Interviewer: The target is the RNA-binding protein KhpA from Actinomycetota: MSDLAPRAHAVLAHLCTSIVDHPDEVSIETVVDGDKAVRFDVSVHNEDMGRVIGRRGRVASAIRTVVNAAGSTEGVSCKVEFID

The starting nanobody, numbered sequentially along its chain, is: QVQLVESGGSLVQPGGSLRLSCAASGRAVGISATGWFRQAPGKEREFVAAIRRIRGRTNYADSAKGRFTLSRDNTKNTVYLQMNSLKPDDTAVYYCAAARYVYRDSFDYLYAYWGQGTQVTVSS

The predicted pose of the binder on its target:
């Protein structure tokens, strides 16, 4: 099977690495979560977690919205989890 | 593109220990799991162990359980295989491999990237 949701993955990686102070510590685990569904588990440097979450979770919500929109163009439902 | 480079293979006596390293470079952010495989002369390549990149779940072949331990350092994009209580049957070329995605209920990943291998020889 080829890549599932490659645009969504690329968008997520770009957003996280652009936001954080330690882009080399961004890691993404892509978990197949159904026929047309993936979950991206994201880890960042502990000092960067606040940046990707944002006040009241607003940055994380925006990231999820954009990634899900990219996944929609690929016919794939995408979830994003930020792993502490 | 992702490049994988194994290191740490050596000649050791039975009962000895080795630590293998698998360093990833390039687009390593896309690696979801790293696995170790081995191939002895005249045999098919066989699974040894695998580790998830973030969740850290591991799966070991029966021949490795209790003797081999996986660990990872995501800041260096490196996975380690600590091999203890080595036996002559462990003699093989050891390859690391990387999967772009994983499955919730299966450890049977599709490995898209492979290293060139590192030789482990266990002999008196």
């Amino acid at each position: 099977m080829s890549d599932l949701a490659p645009r969504a993955h690329a968008v997520l990686a770009h957003l996280c690495t652009s936001i954080v102070d330690h882009p080399d510590e961004v890691s993404i685990e892509t978990v197949v979560d159904g026929d047309k569904a993936v979950r991206f588990d994201v880890s960042v440097h502990n000092e960067d977690m606040g940046r990707v979450i944002g006040r009241r979770g607003r940055v994380a919500s925006a990231i999820r919205t954009v990634v899900n929109a990219a996944g929609s163009t690929e016919g794939v439902s995408c979830k994003v989890e930020f792993i502490d | 593109q992702v490049q994988l480079v194994e290191s740490g293979g050596s000649l050791v006596q039975p009962g000895g220990s080795l630590r293998l390293s698998c360093a990833a470079s390039g687009r390593a952010v896309g690696i979801s799991a790293t696995g170790w495989f081995r191939q002895a002369p005249g045999k098919e390549r066989e699974f040894v162990a695998a580790i998830r990149r973030i969740r850290g779940r591991t799966n070991y072949a029966d021949s490795a359980k209790g003797r081999f331990t996986l660990s990872r350092d995501n800041t260096k994009n490196t996975v380690y295989l600590q091999m203890n209580s080595l036996k002559p049957d462990d003699t093989a070329v050891y390859y690391c491999a990387a999967a772009r995605y994983v499955y919730r209920d299966s450890f049977d990943y599709l490995y898209a990237y492979w290293g060139q291998g590192t030789q482990v020889t266990v002999s008196s």

All structures and binding outcomes here are computed predictions, not measurements.

What does S32K do in CDR1?

Designer: It ranks far lower. Ser32 rests against the target's Glu29 and hydrogen-bonds to its Thr30 backbone, whereas the lysine variant has no reliable pose. A long side chain probably cannot fit there.

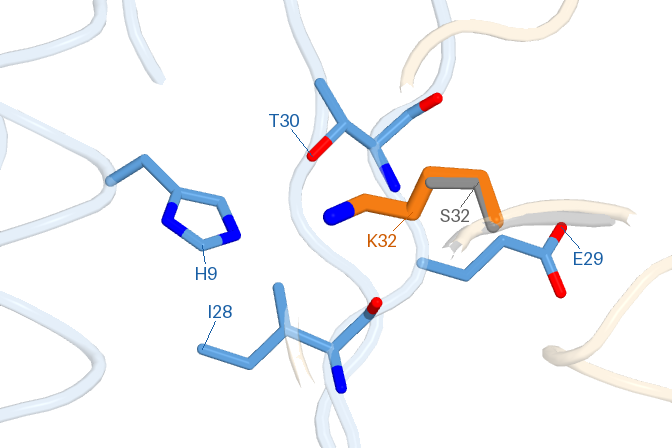
S32K overlaid on the parent pose near target Glu29 and Thr30, with the old side chain gray, the new orange and target residues blue. These views use one predicted model apiece and draw its polar contacts as dashes; the text follows the consensus of the predictions, so the two can differ.

Interviewer: And R55K, in CDR2?

Designer: The ranking is essentially unchanged. Lysine loses arginine's backbone hydrogen bond with the target's Glu29 but keeps the salt bridge to Asp41, so either positive side chain seems to serve.

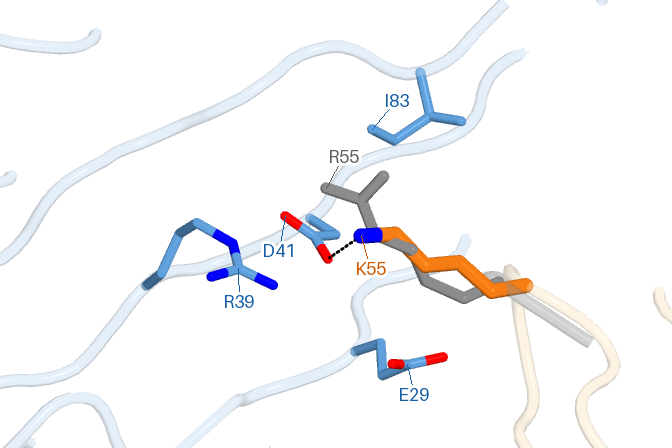
R55K beside target Glu29, Arg39 and Asp41.

Interviewer: What about I54T with R55P?

Designer: The predicted effect is strongly negative, with no dependable pose. Ile54 normally lies across the target's Ser27 to Glu29, Asp41 to Ser43, and Ile83. Threonine offers less nonpolar surface, while proline removes position 55's salt bridge and restricts the backbone. Either could be responsible.

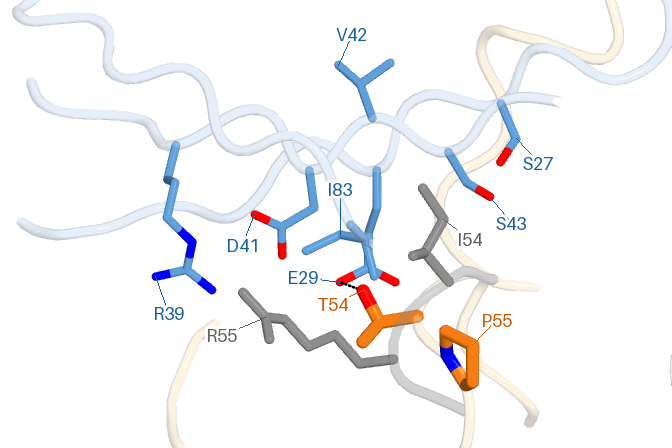
I54T and R55P near target Glu29, Asp41, Val42 and Ile83.

Interviewer: How does V29F fare in CDR1?

Designer: It ranks about level. Val29 touches the target's Val26 to Ile28, with a backbone hydrogen bond to Ile28. Phenylalanine gives up that bond and reaches Ala13 and Thr17, apparently an even trade. The starting design remains the parent sequence.

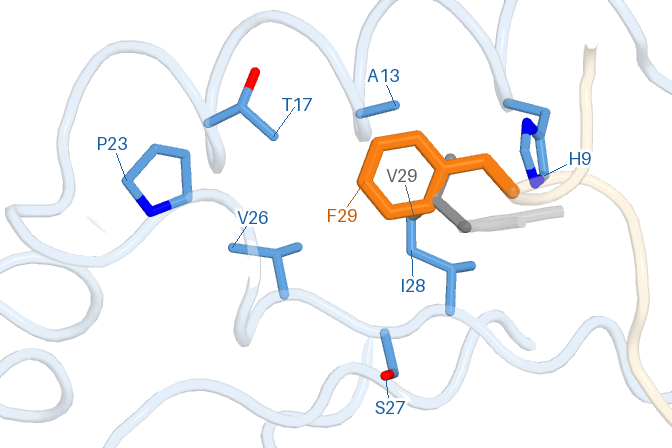
V29F among target Ala13, Thr17, Val26 and Ile28.

Interviewer: Suppose I54H is paired with R104L in CDR3?

Designer: That is far inferior by the score, and no placement is convincing. Histidine puts a polar ring where isoleucine packs broadly, and leucine cannot replace Arg104's salt bridge to the target's Asp33. The trial cannot separate these costs.

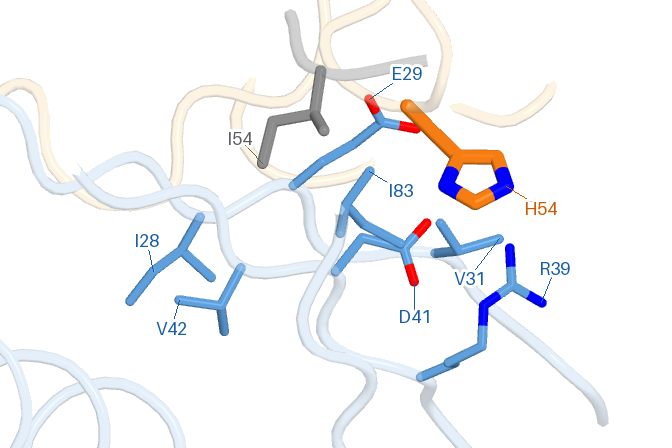
I54H overlaid on the parent pose near target Ile28, Val42 and Ile83.

Interviewer: What happens with G30N and R55G?

Designer: The pair ranks lower. Asn30 hydrogen-bonds to the target's His9, which glycine only grazes, but position 55 loses its bonds to Asp41 and Glu29. The binder's Val29 also loses some packing. These losses plausibly outweigh the new bond.

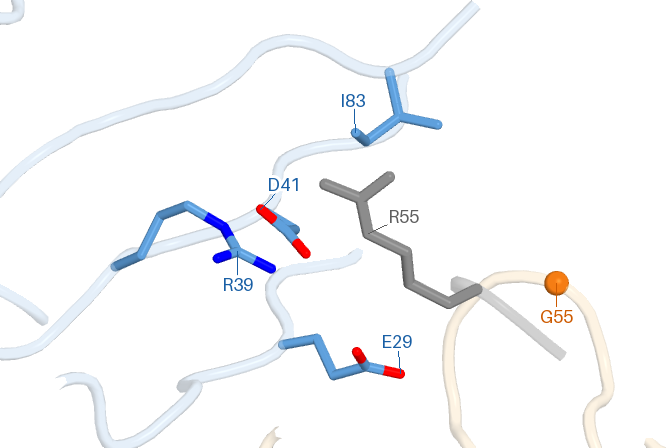
R55G near target Glu29, Arg39 and Asp41.

Interviewer: And R53N, in CDR2?

Designer: The predicted effect is neutral. Arg53 packs against and hydrogen-bonds to the target's Ser27, while asparagine merely brushes that strand. This bond appears dispensable.

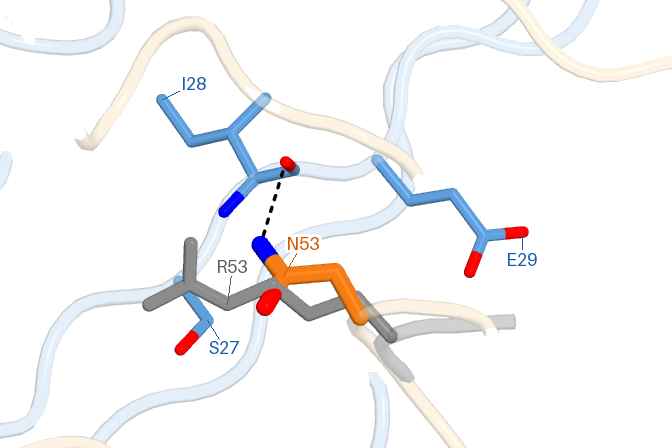
R53N beside target Ser27, Ile28 and Glu29.

Interviewer: What about its neighbor, with R52T?

Designer: It ranks higher and becomes the parent sequence. Threonine hardly reaches the target's Glu29, giving up Arg52's salt bridge, but the binder's Arg55 gains one with Glu81. Arg52 also sits near the target's Arg39 in the starting design, so removing it may ease crowding among positive charges.

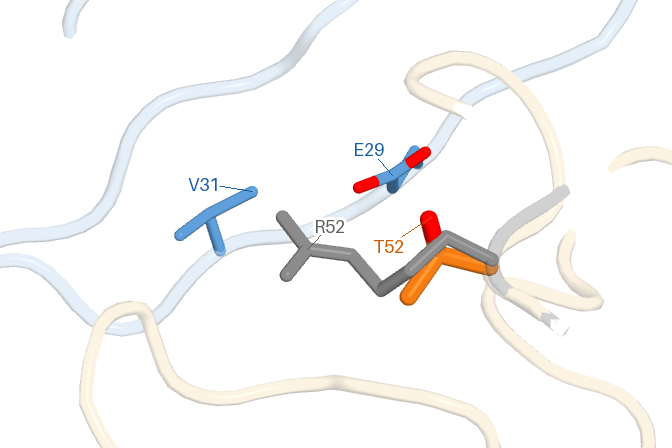
R52T near target Glu29 and Val31.

Interviewer: How do I31L in CDR1 and Y103F in CDR3 do together?

Designer: They rank much the same and are not kept. Either residue at 31 just skims the target's Ile28, and either ring at 103 rests on its Val32. The tyrosine hydroxyl seems unnecessary.

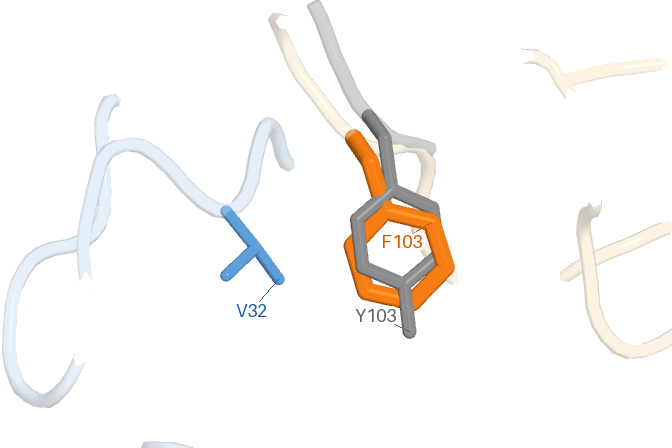
Y103F beside target Val32.

Interviewer: What if V29F and G30N are combined?

Designer: The result is inferior by the score. Phe29 moves toward the target's His9 and Ala13, abandoning valine's strand packing and backbone bond to Ile28. Asn30, like glycine, only grazes His9. Losing the strand may explain it, although V29F alone is neutral in the starting design, so phenylalanine cannot simply take the blame.

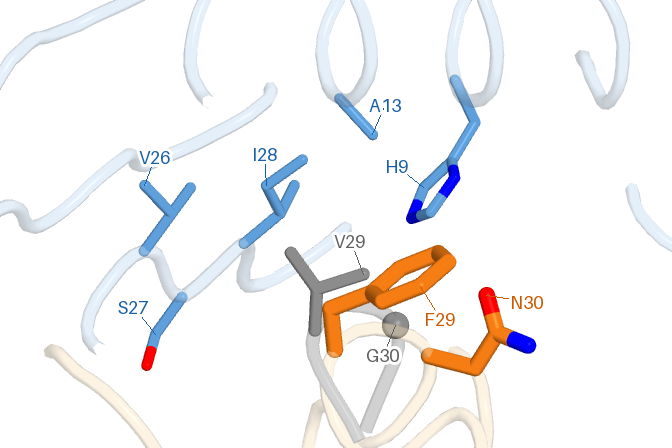
V29F and G30N near target His9, Ala13 and Ile28.

Interviewer: And A28T with I31V, both in CDR1?

Designer: The predicted effect is positive, and both swaps join the parent sequence. Position 28 has no stable target contact before or after, and 31 still only skims the target's Ile28. The binder's Arg53 even loses its hydrogen bond to Ser27. The contacts offer no clear explanation for the gain.

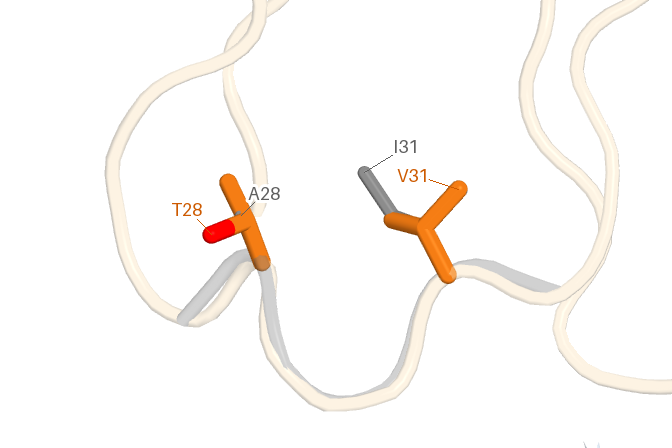
A28T and I31V, with no target residue close enough to draw.

Interviewer: What comes of R55G with R104S?

Designer: It ranks far lower, without a trustworthy pose. In the parent sequence, Arg55 pairs with the target's Asp41 and Glu81, and Arg104 with its Asp33. Removing both probably leaves CDR2 and CDR3 without their charged anchors on these strands.

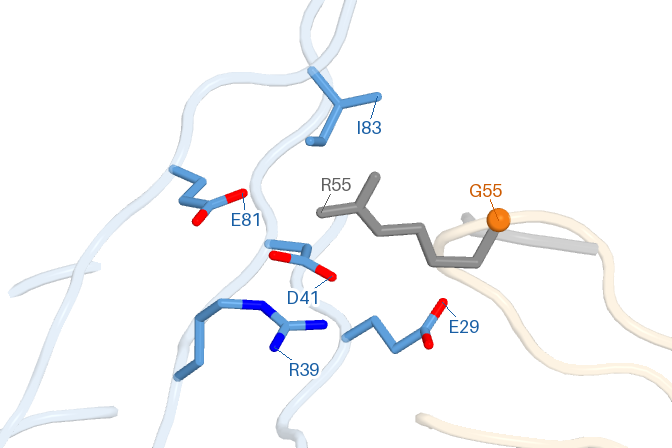
R55G overlaid on the parent pose near target Asp41 and Glu81.

Interviewer: How about Y101W and V102A in CDR3?

Designer: Their predicted effect is negative. Trp101 still packs against the target's Asp3, Thr30 and Val32 and adds Ser2, but lacks tyrosine's hydrogen bonds to Asp3 and the Leu4 backbone. Ala102 keeps the backbone bonds to Thr30 and Val32 but loses valine's packing on Glu29 and Val31. Either loss could matter.

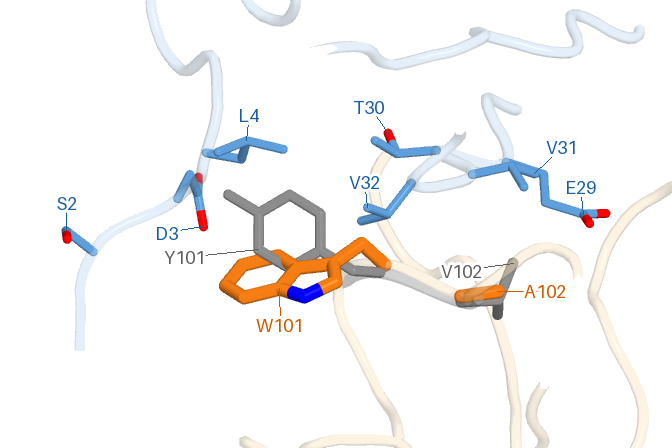
Y101W and V102A near target Asp3, Leu4 and Glu29 to Val32.

Interviewer: And G30L with S32P?

Designer: That variant is far inferior by the score and finds no reliable pose. Leucine adds bulk where glycine skims the target's His9 and Ile28. Proline stiffens the loop and lacks both the hydroxyl and the backbone NH of Ser32, likely costing the bond to the target's Thr30.

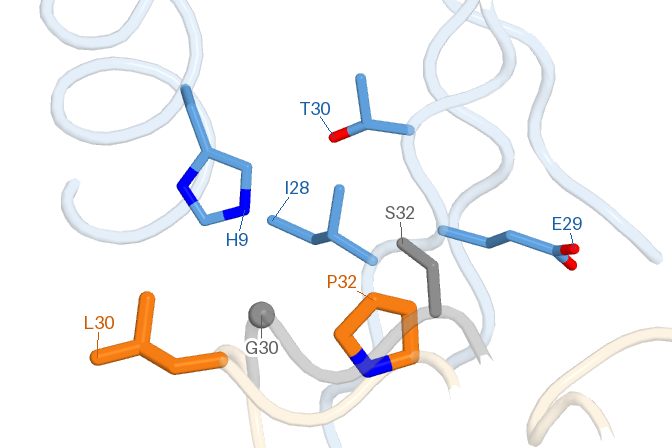
G30L and S32P near target His9, Ile28, Glu29 and Thr30.

Interviewer: What do Y101E and D108S do in CDR3?

Designer: They rank higher and are carried forward. Glu101 preserves tyrosine's packing on the target's Asp3, Thr30 and Val32 and a hydrogen bond to the Leu4 backbone, though it trades the bond to Asp3 for a like-charge encounter. Position 108 has no lasting target contact either way. An aromatic ring at 101 seems optional, but the contacts don't explain the gain, and neither swap can be credited alone.

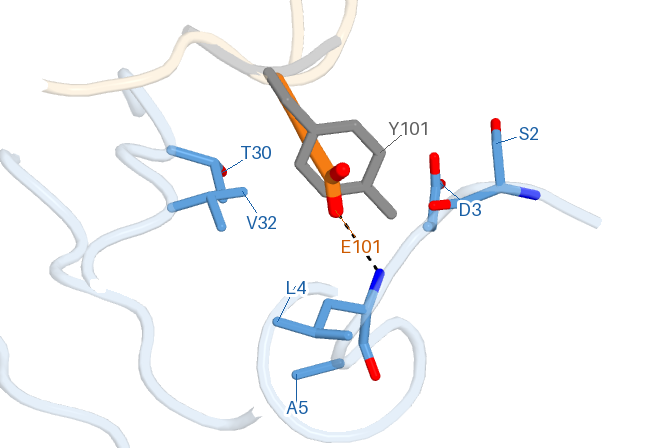
Y101E near target Asp3, Leu4, Thr30 and Val32.

Interviewer: What about V102W?

Designer: The predicted effect is strongly negative, leaving no credible pose. Val102 sits against the target's Glu29 and Val31 while its backbone pairs with Thr30 and Val32. Tryptophan is probably too bulky for such close strand pairing.

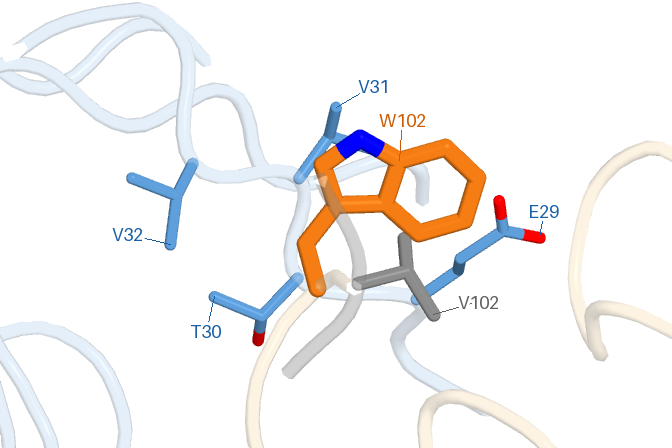
V102W overlaid on the parent pose beside target Glu29 to Val32.

Interviewer: And T52R together with R100G?

Designer: It ranks far lower. Arg52 regains its salt bridge to the target's Glu29, which threonine scarcely touches, but Gly100 loses arginine's packing and salt bridge with Asp3. The pose shifts, and the binder's Arg104 loses its backbone bond to Val32. Both swaps may contribute, since threonine already outranks arginine at 52 in an earlier trial.

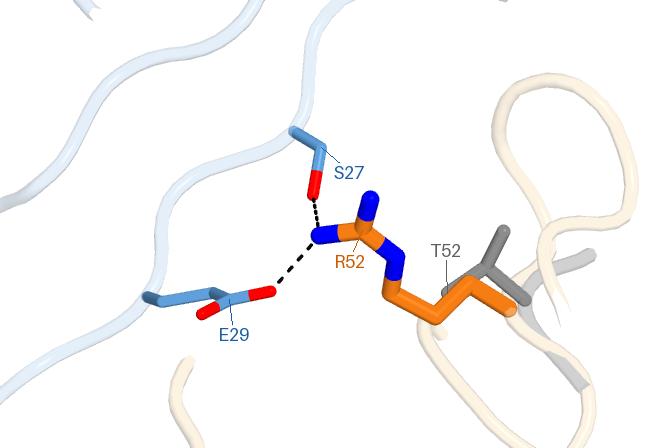
T52R near target Ser27 and Glu29, with the old binder overlaid on the new pose.

Interviewer: Which design comes out best overall?

Designer: The one carrying A28T, I31V, R52T, Y101E and D108S. It ranks far higher than the start, with a confidently predicted interface.

Its sequence is: QVQLVESGGSLVQPGGSLRLSCAASGRTVGVSATGWFRQAPGKEREFVAAITRIRGRTNYADSAKGRFTLSRDNTKNTVYLQMNSLKPDDTAVYYCAAAREVYRDSFSYLYAYWGQGTQVTVSS

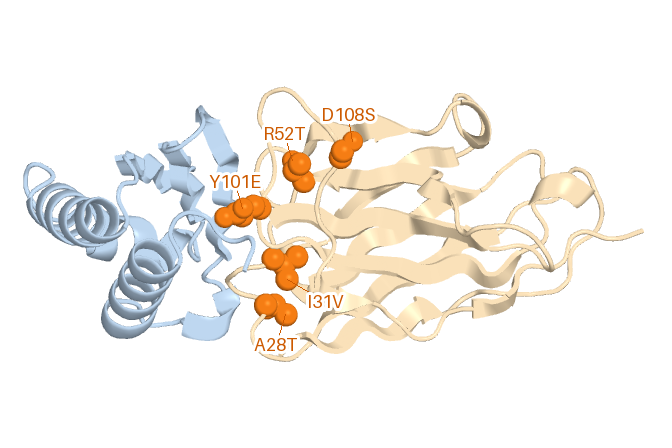
The final complex, with the target pale blue, the binder pale orange and side chains that differ from the start as orange spheres.

Interviewer: So what does this target want from a binder?

Designer: The predictions favor a close fit along the target's strand from Ser27 to Asp33. On the binder, that means valine at 29 pairing with Ile28, a small serine at 32 bonding to Thr30, and a compact valine at 102 pairing with Thr30 and Val32. Nonpolar Ile54 spans neighboring strands, and a ring at 103 covers Val32.

They also favor positive side chains at 55, 100 and 104, facing the target's Asp41 and Glu81, Asp3, and Asp33 respectively, although the evidence for these and for Ile54 comes from paired swaps. Position 52 does better with threonine than arginine, 53 tolerates asparagine, and the best design has glutamate at 101 bonding to the target's Leu4 backbone.

The clearest things to avoid are lysine at 32 and tryptophan at 102. Variants that put proline at 32 or 55, replace Gly30, make 54 polar or remove those positive anchors also rank lower, always with a second swap present.